The starting design was a 63-residue minibinder with two strands and two helices, modelled with its first strand lying alongside a strand of the target, an enoyl-CoA delta isomerase from flowering plants (Mesangiospermae).

Target sequence: MVNEFKLVVADFISLPLPTIACITGHAAAAGFMLAISHDYLIMRKGRGVLYMSEIDIGMTFPDYFMDLMREKLHSPKNIRNICLHAMKIKAEDGIKMGIIDEAYDSSEECMEAALKIGEKLGLRKWNGEVYGEIRKNSLKGLLPVLGLVNREVVVARL

Starting binder sequence: MYIKIVVRVKGKPVFIEIDIEKYMDLLNNMMGGLTKEEQKEALKFLKDKRKILFEFYMIYKAN

Backbone model:
Amino acid sequence: MVNEFKLVVADFISLPLPTIACITGHAAAAGFMLAISHDYLIMRKGRGVLYMSEIDIGMTFPDYFMDLMREKLHSPKNIRNICLHAMKIKAEDGIKMGIIDEAYDSSEECMEAALKIGEKLGLRKWNGEVYGEIRKNSLKGLLPVLGLVNREVVVARL
Amino acid sequence: MYIKIVVRVKGKPVFIEIDIEKYMDLLNNMMGGLTKEEQKEALKFLKDKRKILFEFYMIYKAN
């Protein structure tokens, strides 16, 4: 099961399209990993937390979980608090830690915010192949464990 | 959790939306505590999700 979920993470990282996750409740283990596999994270306040409880159940992390967290959390303090201390992260904490982009009081507001972000992104004239390659390059440390490669330079046909 | 993927079709933004709320308990407990039947359900969901993502990629290639 962990290996099948790795393929889902690889797919999201590879999509030549902007991706937005609206987190409306708890997200832990693969749920937390799925959330941070997206370009933009919006979270509902007051309904759930982000957490990794593996230390409490006597487990280590799959390599790709740790590599994904290293690239997306980008802070030794965040890794300590999430992985070693199993911190439960409310939406407000997630913003302070740089994990969550925006937080709102309701699922409806979260989804409205996601649409506004997506509309703004959709108005820009970007090439999806270039978008996806830049994302992979920005997450370079993660690619080997997912079986992915990035191209050194990609030029969109104009 | 709700996922939105932004695609441009004929110059306009179009959203592909995926509602995964009913699978969040499976995903949140994937490292342990799943019954054999829950594991089968989770694997089916993961395979179906990958197929849907491939279809999104094909939409991109068409535009």
């Amino acid at each position: 099961m962990v290996n099948e979920f790795k393929l889902v993470v690889a797919d999201f990282i590879s999509l030549p399209l902007p991706t937005i996750a609206c987190i409306t409740g708890h997200a832990a283990a693969a749920g937390f990993m799925l959330a941070i596999s997206h370009d933009y994270l919006i979270m509902r306040k007051g309904r759930g937390v982000l957490y990794m409880s593996e230390i409490d159940i006597g487990m280590t992390f799959p390599d790709y979980f740790m590599d994904l967290m290293r690239e997306k959390l980008h802070s030794p303090k965040n890794i300590r608090n999430i992985c070693l201390h199993a911190m439960k992260i409310k939406a407000e904490d997630g913003i302070k830690m740089g994990i969550i982009d925006e937080a709102y009081d309701s699922s409806e507001e979260c989804m409205e915010a996601a649409l506004k972000i997506g509309e703004k992104l959709g108005l820009r004239k970007w090439n999806g192949e270039v978008y996806g390659e830049i994302r992979k390059n920005s997450l370079k440390g993660l690619l080997p464990v997912l079986g992915l490669v990035n191209r050194e330079v990609v030029v969109a046909r104009l | 959790m709700y996922i939105k993927i932004v695609v441009r079709v004929k110059g306009k933004p179009v959203f592909i939306e995926i509602d995964i709320e009913k699978y969040m308990d499976l995903l949140n407990n994937m490292m342990g505590g799943l019954t054999k039947e829950e594991q089968k359900e989770a694997l089916k969901f993961l395979k179906d999700k990958r197929k849907i993502l491939f279809e999104f990629y094909m939409i991109y290639k068409a535009n």

Binder Tyr2, Lys4 and Val6 formed backbone hydrogen bonds with target Cys22, Ile20 and Pro18, while the second strand rested against the target helix carrying Leu115 and Gly118. The binder's first helix met the target around Ala27 to Ala30, and the following loop placed Met31 in a hydrophobic patch. The second helix ran along the target's N-terminal helix and on toward target Pro16 and Leu17.

All structures and outcomes here come from computed predictions of the interface, with no affinity measured. Each design was built on and compared with the baseline, meaning the best design up to that point.

## Design 1: Y2R

Y2R gave a far poorer predicted binder and was dropped. Binder Tyr2 had paired its backbone with target Cys22 and leaned against target Thr24 and Met111. The arginine variant could not be placed reliably on the target, so its contacts are unknown. Losing the ring's packing may have been more than this particular interface could absorb.

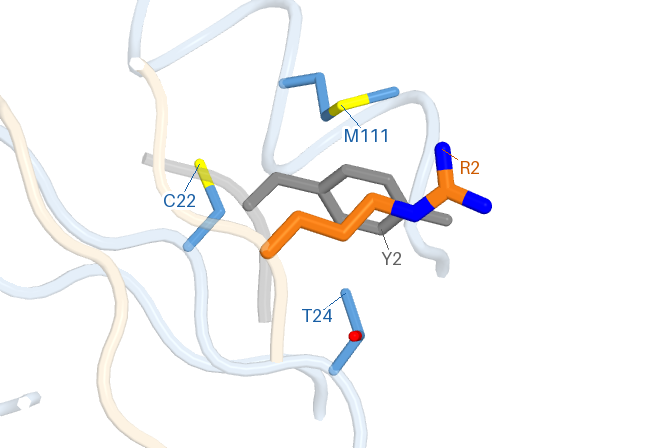
Y2R, laid onto the earlier design's pose, with the old side chain in gray, the new one in orange and target Cys22, Thr24 and Met111 in blue. Here and below, any dashes link polar atoms that lie close in one sampled model; the text goes by what most predictions agree on, which may be fewer bonds.

## Design 2: F15I

With F15I, the design was a better predicted binder and became the baseline. On the binder's second strand, Ile15 met the same target residues as Phe15 had: Leu115, Gly118 and Glu119. The contacts alone therefore do not explain the gain. A β-branched side chain suits a strand, and it may also have fitted this helix surface more comfortably than a ring.

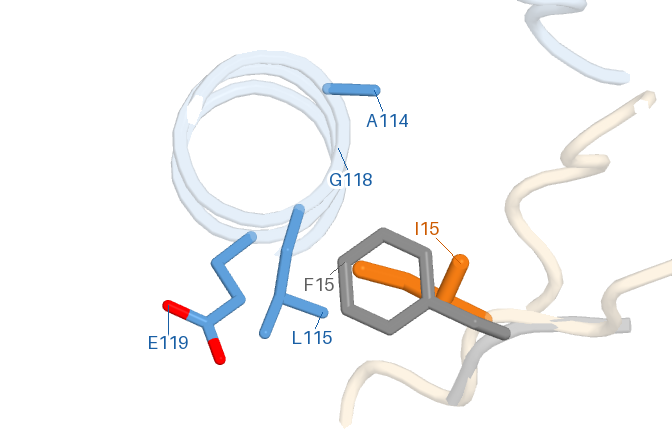
F15I beside target Ala114, Leu115, Gly118 and Glu119.

## Design 3: K49L

K49L produced a far better predicted binder and joined F15I in the baseline. Lys49, on the binder's second helix, had made no lasting contact, and Leu49 only grazed target Val8 and Phe12. Elsewhere, binder Ile5 reached target Leu15, while binder Arg8 and Leu53 lost contact with target Arg124 and Asp11, respectively. Removing a charge beside a hydrophobic surface plausibly helped, but such light contacts hardly account for so large a gain.

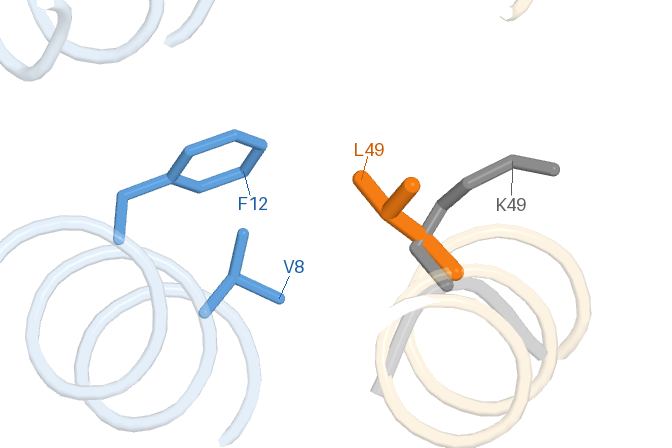
K49L with target Val8 and Phe12.

## Design 4: I3V+I5V+R50E

I3V+I5V+R50E left predicted binding about the same and was not kept. Binder Val3 retained target Phe12 and His38, whereas Val5 lost target Leu17 and only skimmed the nearby surface. Glu50 gave up the arginine's salt bridge to target Asp11. New packing of binder Leu49 and Leu53 against target Val8 and Asp11 may have offset these losses.

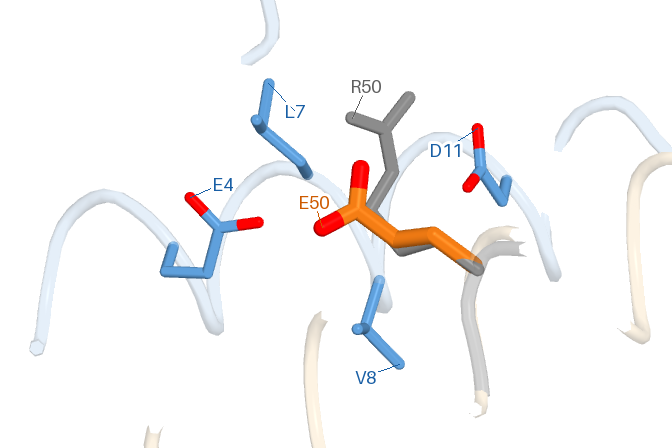
R50E among target Glu4, Leu7, Val8 and Asp11.

## Design 5: I3N

I3N made the design a poorer predicted binder, so Ile3 stayed. Asn3 still lay against target Phe12 and His38, while contacts shifted elsewhere, including the loss of binder Tyr60's packing with target Pro16. Valine had been tolerated here in combination, which points to polarity as the likely problem: an amide is costly to bury without hydrogen-bond partners.

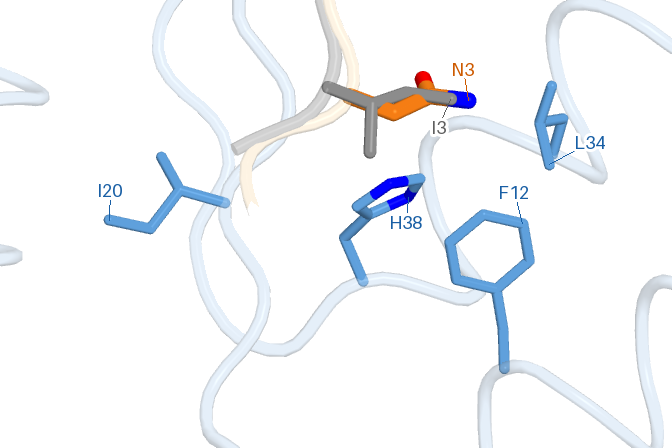
I3N with target Phe12, Ile20, Leu34 and His38.

## Design 6: V6I

The V6I design was comparable to the baseline as a predicted binder and was set aside. Binder Ile6 preserved the backbone bond to target Pro18 and the packing with Pro18 and Gly118, and it also reached target Ile20. There seemed to be room for an extra carbon, but little reward for it.

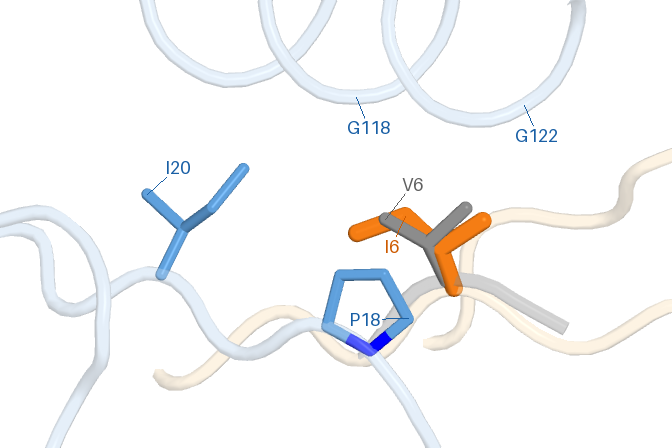
V6I near target Pro18, Ile20, Gly118 and Gly122.

## Design 7: E17V

E17V made no clear difference to predicted binding, and the baseline stood. Glu17 on the binder's second strand had rested against target Met111, which the shorter valine only brushed. Binder Lys4 picked up target Ile20, so the small changes may have cancelled.

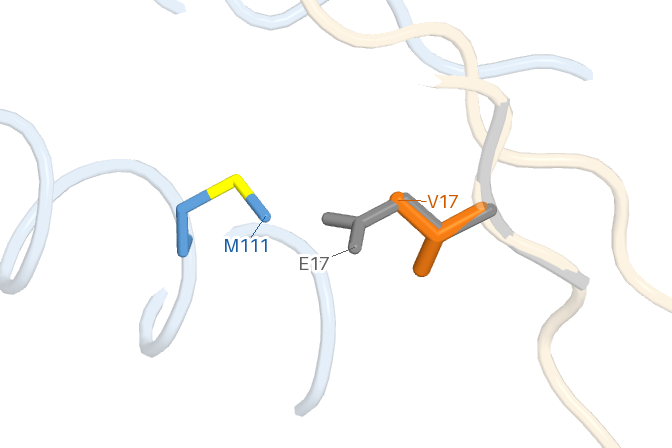
E17V next to target Met111.

## Design 8: R50E

On its own, R50E yielded neither a better nor a poorer predicted binder, and Arg50 remained. The salt bridge to target Asp11 vanished, leaving a negative charge near target Glu4 and Asp11. Binder Glu50 did keep the packing with target Leu7 and Val8, suggesting that charge mattered little here, perhaps because water screened it.

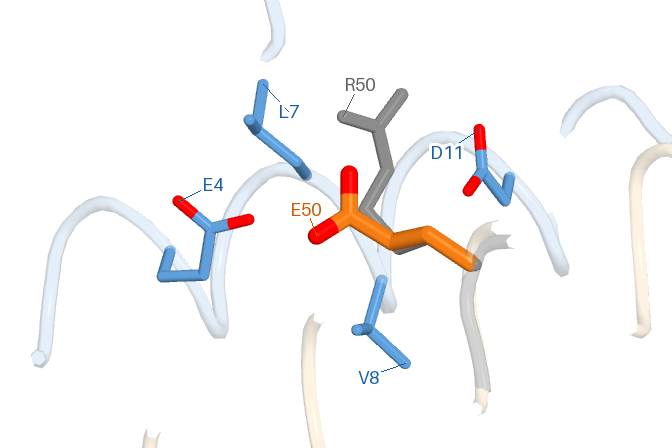
R50E facing target Glu4, Leu7, Val8 and Asp11.

## Design 9: I3V+R8L+P13D

The combination I3V+R8L+P13D was a poorer predicted binder and was discarded. Binder Arg8 had hydrogen-bonded to the backbone of target Gly122 and lain against Lys125, and Leu8 held neither. Binder Val3 kept its partners, and Asp13 met target Gly122 as proline had. Losing the arginine's reach or the proline's rigidity could explain the result, but neither edit was tested alone.

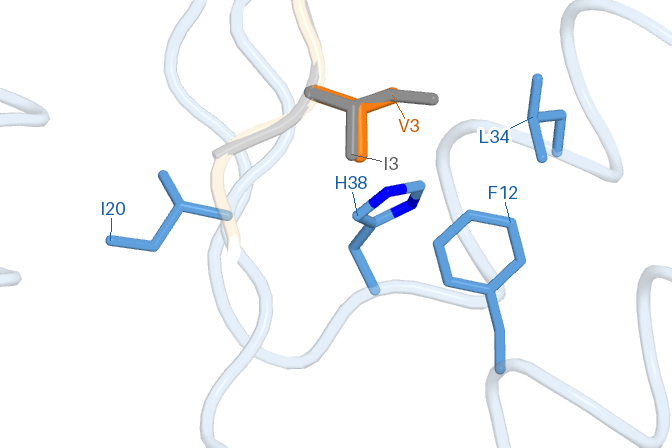
I3V with target Phe12, Ile20, Leu34 and His38.

## Design 10: V7I

After V7I, predicted binding was essentially unchanged, and the edit was not retained. Both side chains, on the binder's first strand, contacted target Leu17. The larger one found no new partner, which probably explains the lack of benefit.

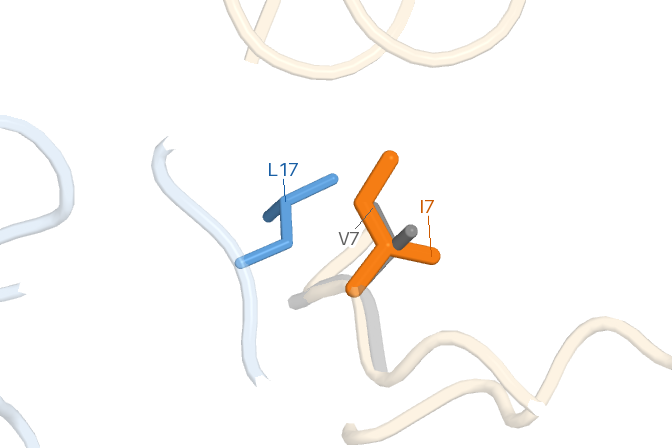
V7I beside target Leu17.

## Design 11: Q39K

Q39K gave a similar predicted binder and was not adopted. Lys39 on the binder's second helix lay against target Met1, just as glutamine had. Either residue can offer methionine a short hydrocarbon stretch, and the added charge formed no salt bridge.

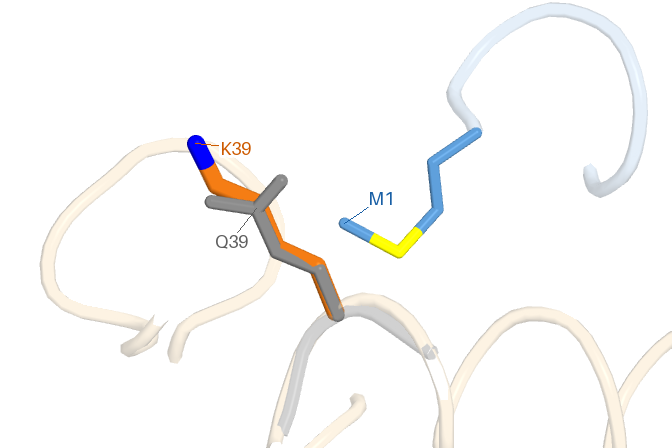
Q39K beside target Met1.

## Design 12: L27Q+M31Q+L43G

L27Q+M31Q+L43G resulted in a far poorer predicted binder and was rejected. Binder Gln27 lost the leucine's backbone bond and packing with target Ala30. Gln31 left the patch formed by target Val2, Met59, Pro62 and Phe65, merely grazing Ile57, and binder Gly43 lost target Glu4. The binder shifted, breaking even the backbone pairing of its Tyr2 with target Cys22. Polar replacements probably undermined hydrophobic packing, and glycine may have loosened the helix, but their shares cannot be separated.

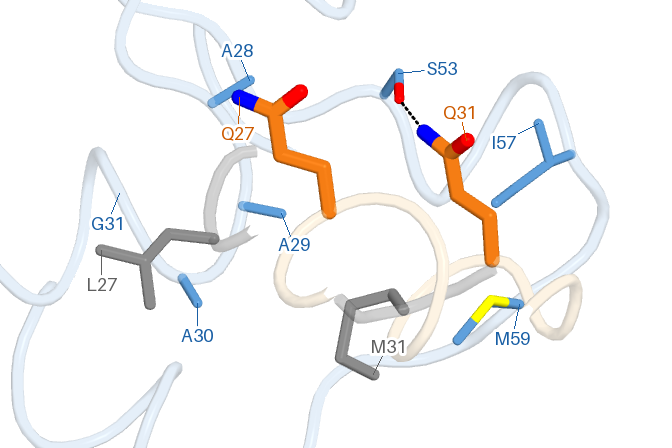
M31Q and L27Q with target Ala28, Ala29, Ala30, Gly31, Ser53, Ile57 and Met59.

## Design 13: D19N

D19N was level with the baseline in predicted binding and went no further. Neither aspartate nor asparagine at this position on the binder's second strand engaged the target consistently, so removing the charge presumably had little to act on.

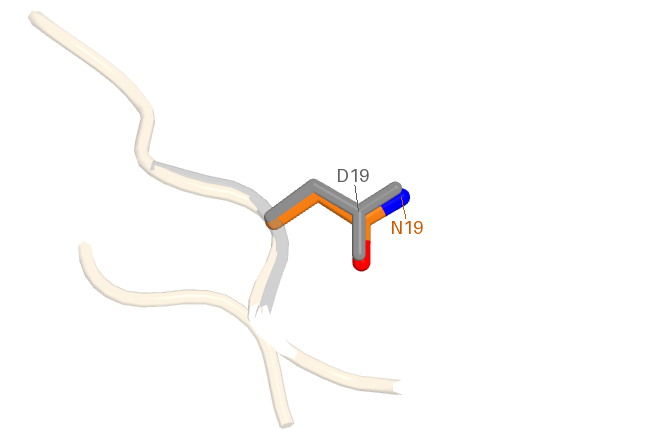
D19N, with no target residue close enough to be drawn.

## Design 14: M31F

M31F made an equivalent predicted binder, leaving Met31 in place. The ring occupied the same patch of target Val2, Met59, Pro62 and Phe65, although neighboring binder Met30 and Leu34 lost target Val2 and Met1, respectively. The patch appeared to accept either a flexible or an aromatic hydrophobic side chain.

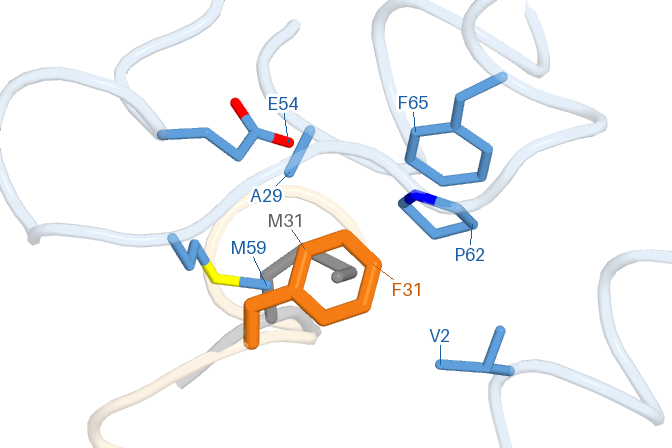
M31F among target Val2, Ala29, Glu54, Met59, Pro62 and Phe65.

## Design 15: N28D

With N28D, predicted binding held steady, and the baseline did not change. Asn28 on the binder's first helix had hydrogen-bonded to the backbones of target His26 and Ala28. Aspartate, which lacks the amide's donor group, lost the His26 bond but kept the Ala28 bond and the local packing, and these apparently sufficed.

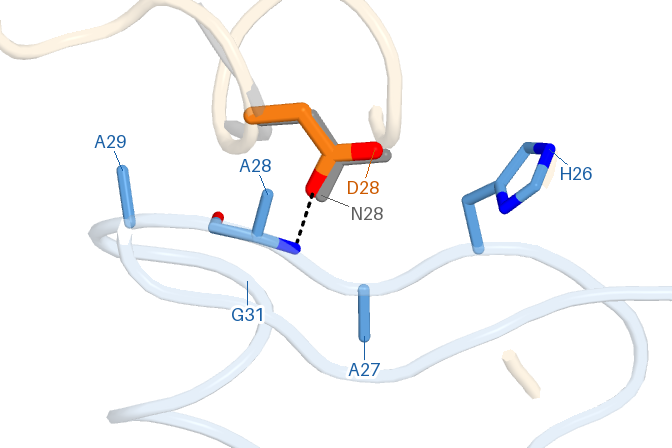
N28D with target His26, Ala27, Ala28, Ala29 and Gly31.

## Design 16: A42M

The A42M design roughly matched the baseline as a predicted binder and was not kept. Met42 on the binder's second helix made fuller contact with target Met1 than alanine had, while binder Leu34 lost that same partner. This may have been more an exchange of contacts than an addition.

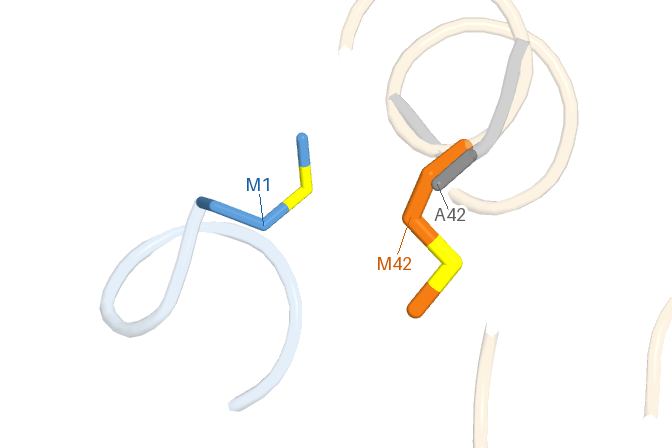
A42M next to target Met1.

## Design 17: Y2R

Y2R, now on the baseline carrying F15I+K49L, left predicted binding about the same and was not carried forward. Binder Arg2 kept the backbone pairing with target Cys22 and the contact with Met111, though not with Thr24. The same edit had been very damaging in the starting design. The improved interface probably depended less on this ring, a reminder that an edit's effect depends on the sequence around it.

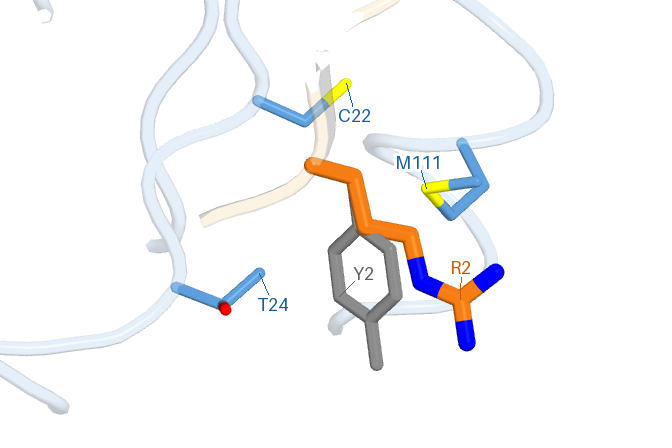
Y2R with target Cys22, Thr24 and Met111.

## Design 18: L43N

L43N brought no appreciable change in predicted binding and was set aside. Binder Leu43 had rested against target Glu4, whereas Asn43 contacted target Met1 and hydrogen-bonded to its backbone. This position on the second helix did not seem to require a hydrophobic residue.

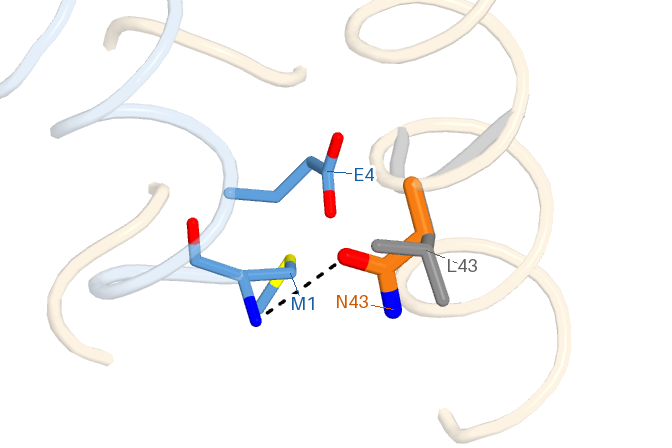
L43N near target Met1 and Glu4.

## Design 19: K4Y+L43R+F56I

K4Y+L43R+F56I was a better predicted binder, and all three edits entered the baseline. Binder Tyr4 kept the backbone bond to target Ile20 and lost Met111, spreading across target Ile20, Cys22, Ala114 and Leu115. Binder Arg43 contacted target Met1 and formed a salt bridge with Glu4. Binder Ile56, like the phenylalanine before it, only brushed target Leu17. A ring on a nonpolar surface and a complementary charge are both plausible contributors, but no design isolated either.

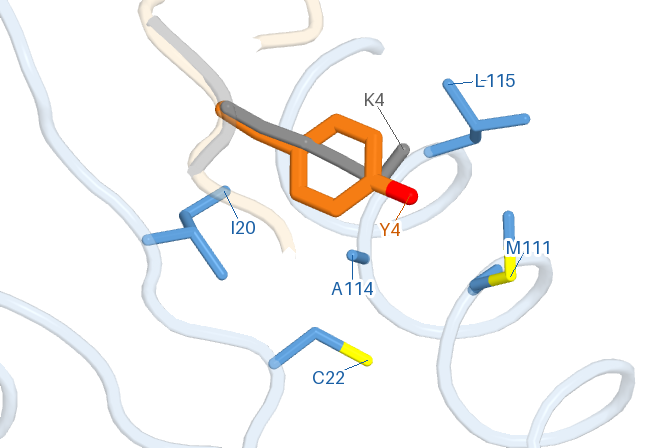
K4Y among target Ile20, Cys22, Met111, Ala114 and Leu115.

## The final design and what the target favors

The best design overall was Design 19, carrying K4Y+F15I+L43R+K49L+F56I. It was a far better predicted binder than the start, with a confidently modelled interface.

Final binder sequence: MYIYIVVRVKGKPVIIEIDIEKYMDLLNNMMGGLTKEEQKEARKFLKDLRKILFEIYMIYKAN

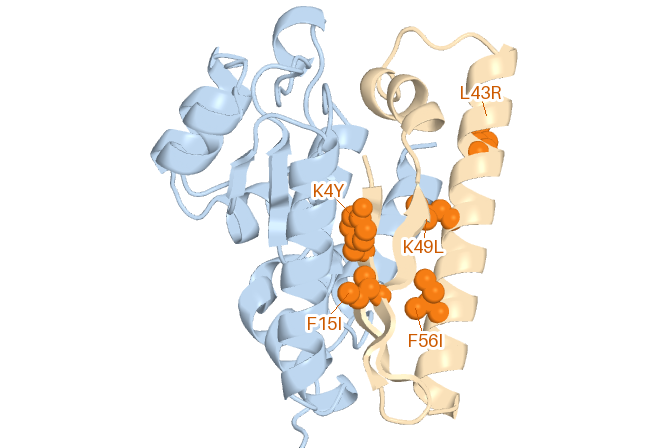
The whole final complex, with the target in pale blue, the binder in pale orange and side chains that differ from the start as orange spheres.

The predictions favored a binder that paired its backbone at positions 2, 4 and 6 with the target's strand and covered the flanking surfaces with largely nonpolar side chains. The clearest gains came from isoleucine at binder position 15, against the target helix around Gly118, and leucine at 49, near target Val8 and Phe12. Binder position 3 suited a branched hydrophobic residue beside target Phe12, and position 31 accepted methionine or phenylalanine in the patch around target Phe65. Binder Tyr4 and Arg43 were favored as part of a group with Ile56.

The predictions argued against asparagine at binder position 3, against making 27 and 31 polar while placing glycine at 43, and against the combination that removed Arg8 and Pro13. Tyrosine was the safer choice at position 2, since arginine was tolerated only in an improved background. Extra bulk at binder positions 6, 7 or 42 and charge changes at 17, 19, 28, 39 or 50 made little difference. On the whole, the modelled target favored intact strand pairing and well-fitted hydrophobic side chains over adjustments to those charges.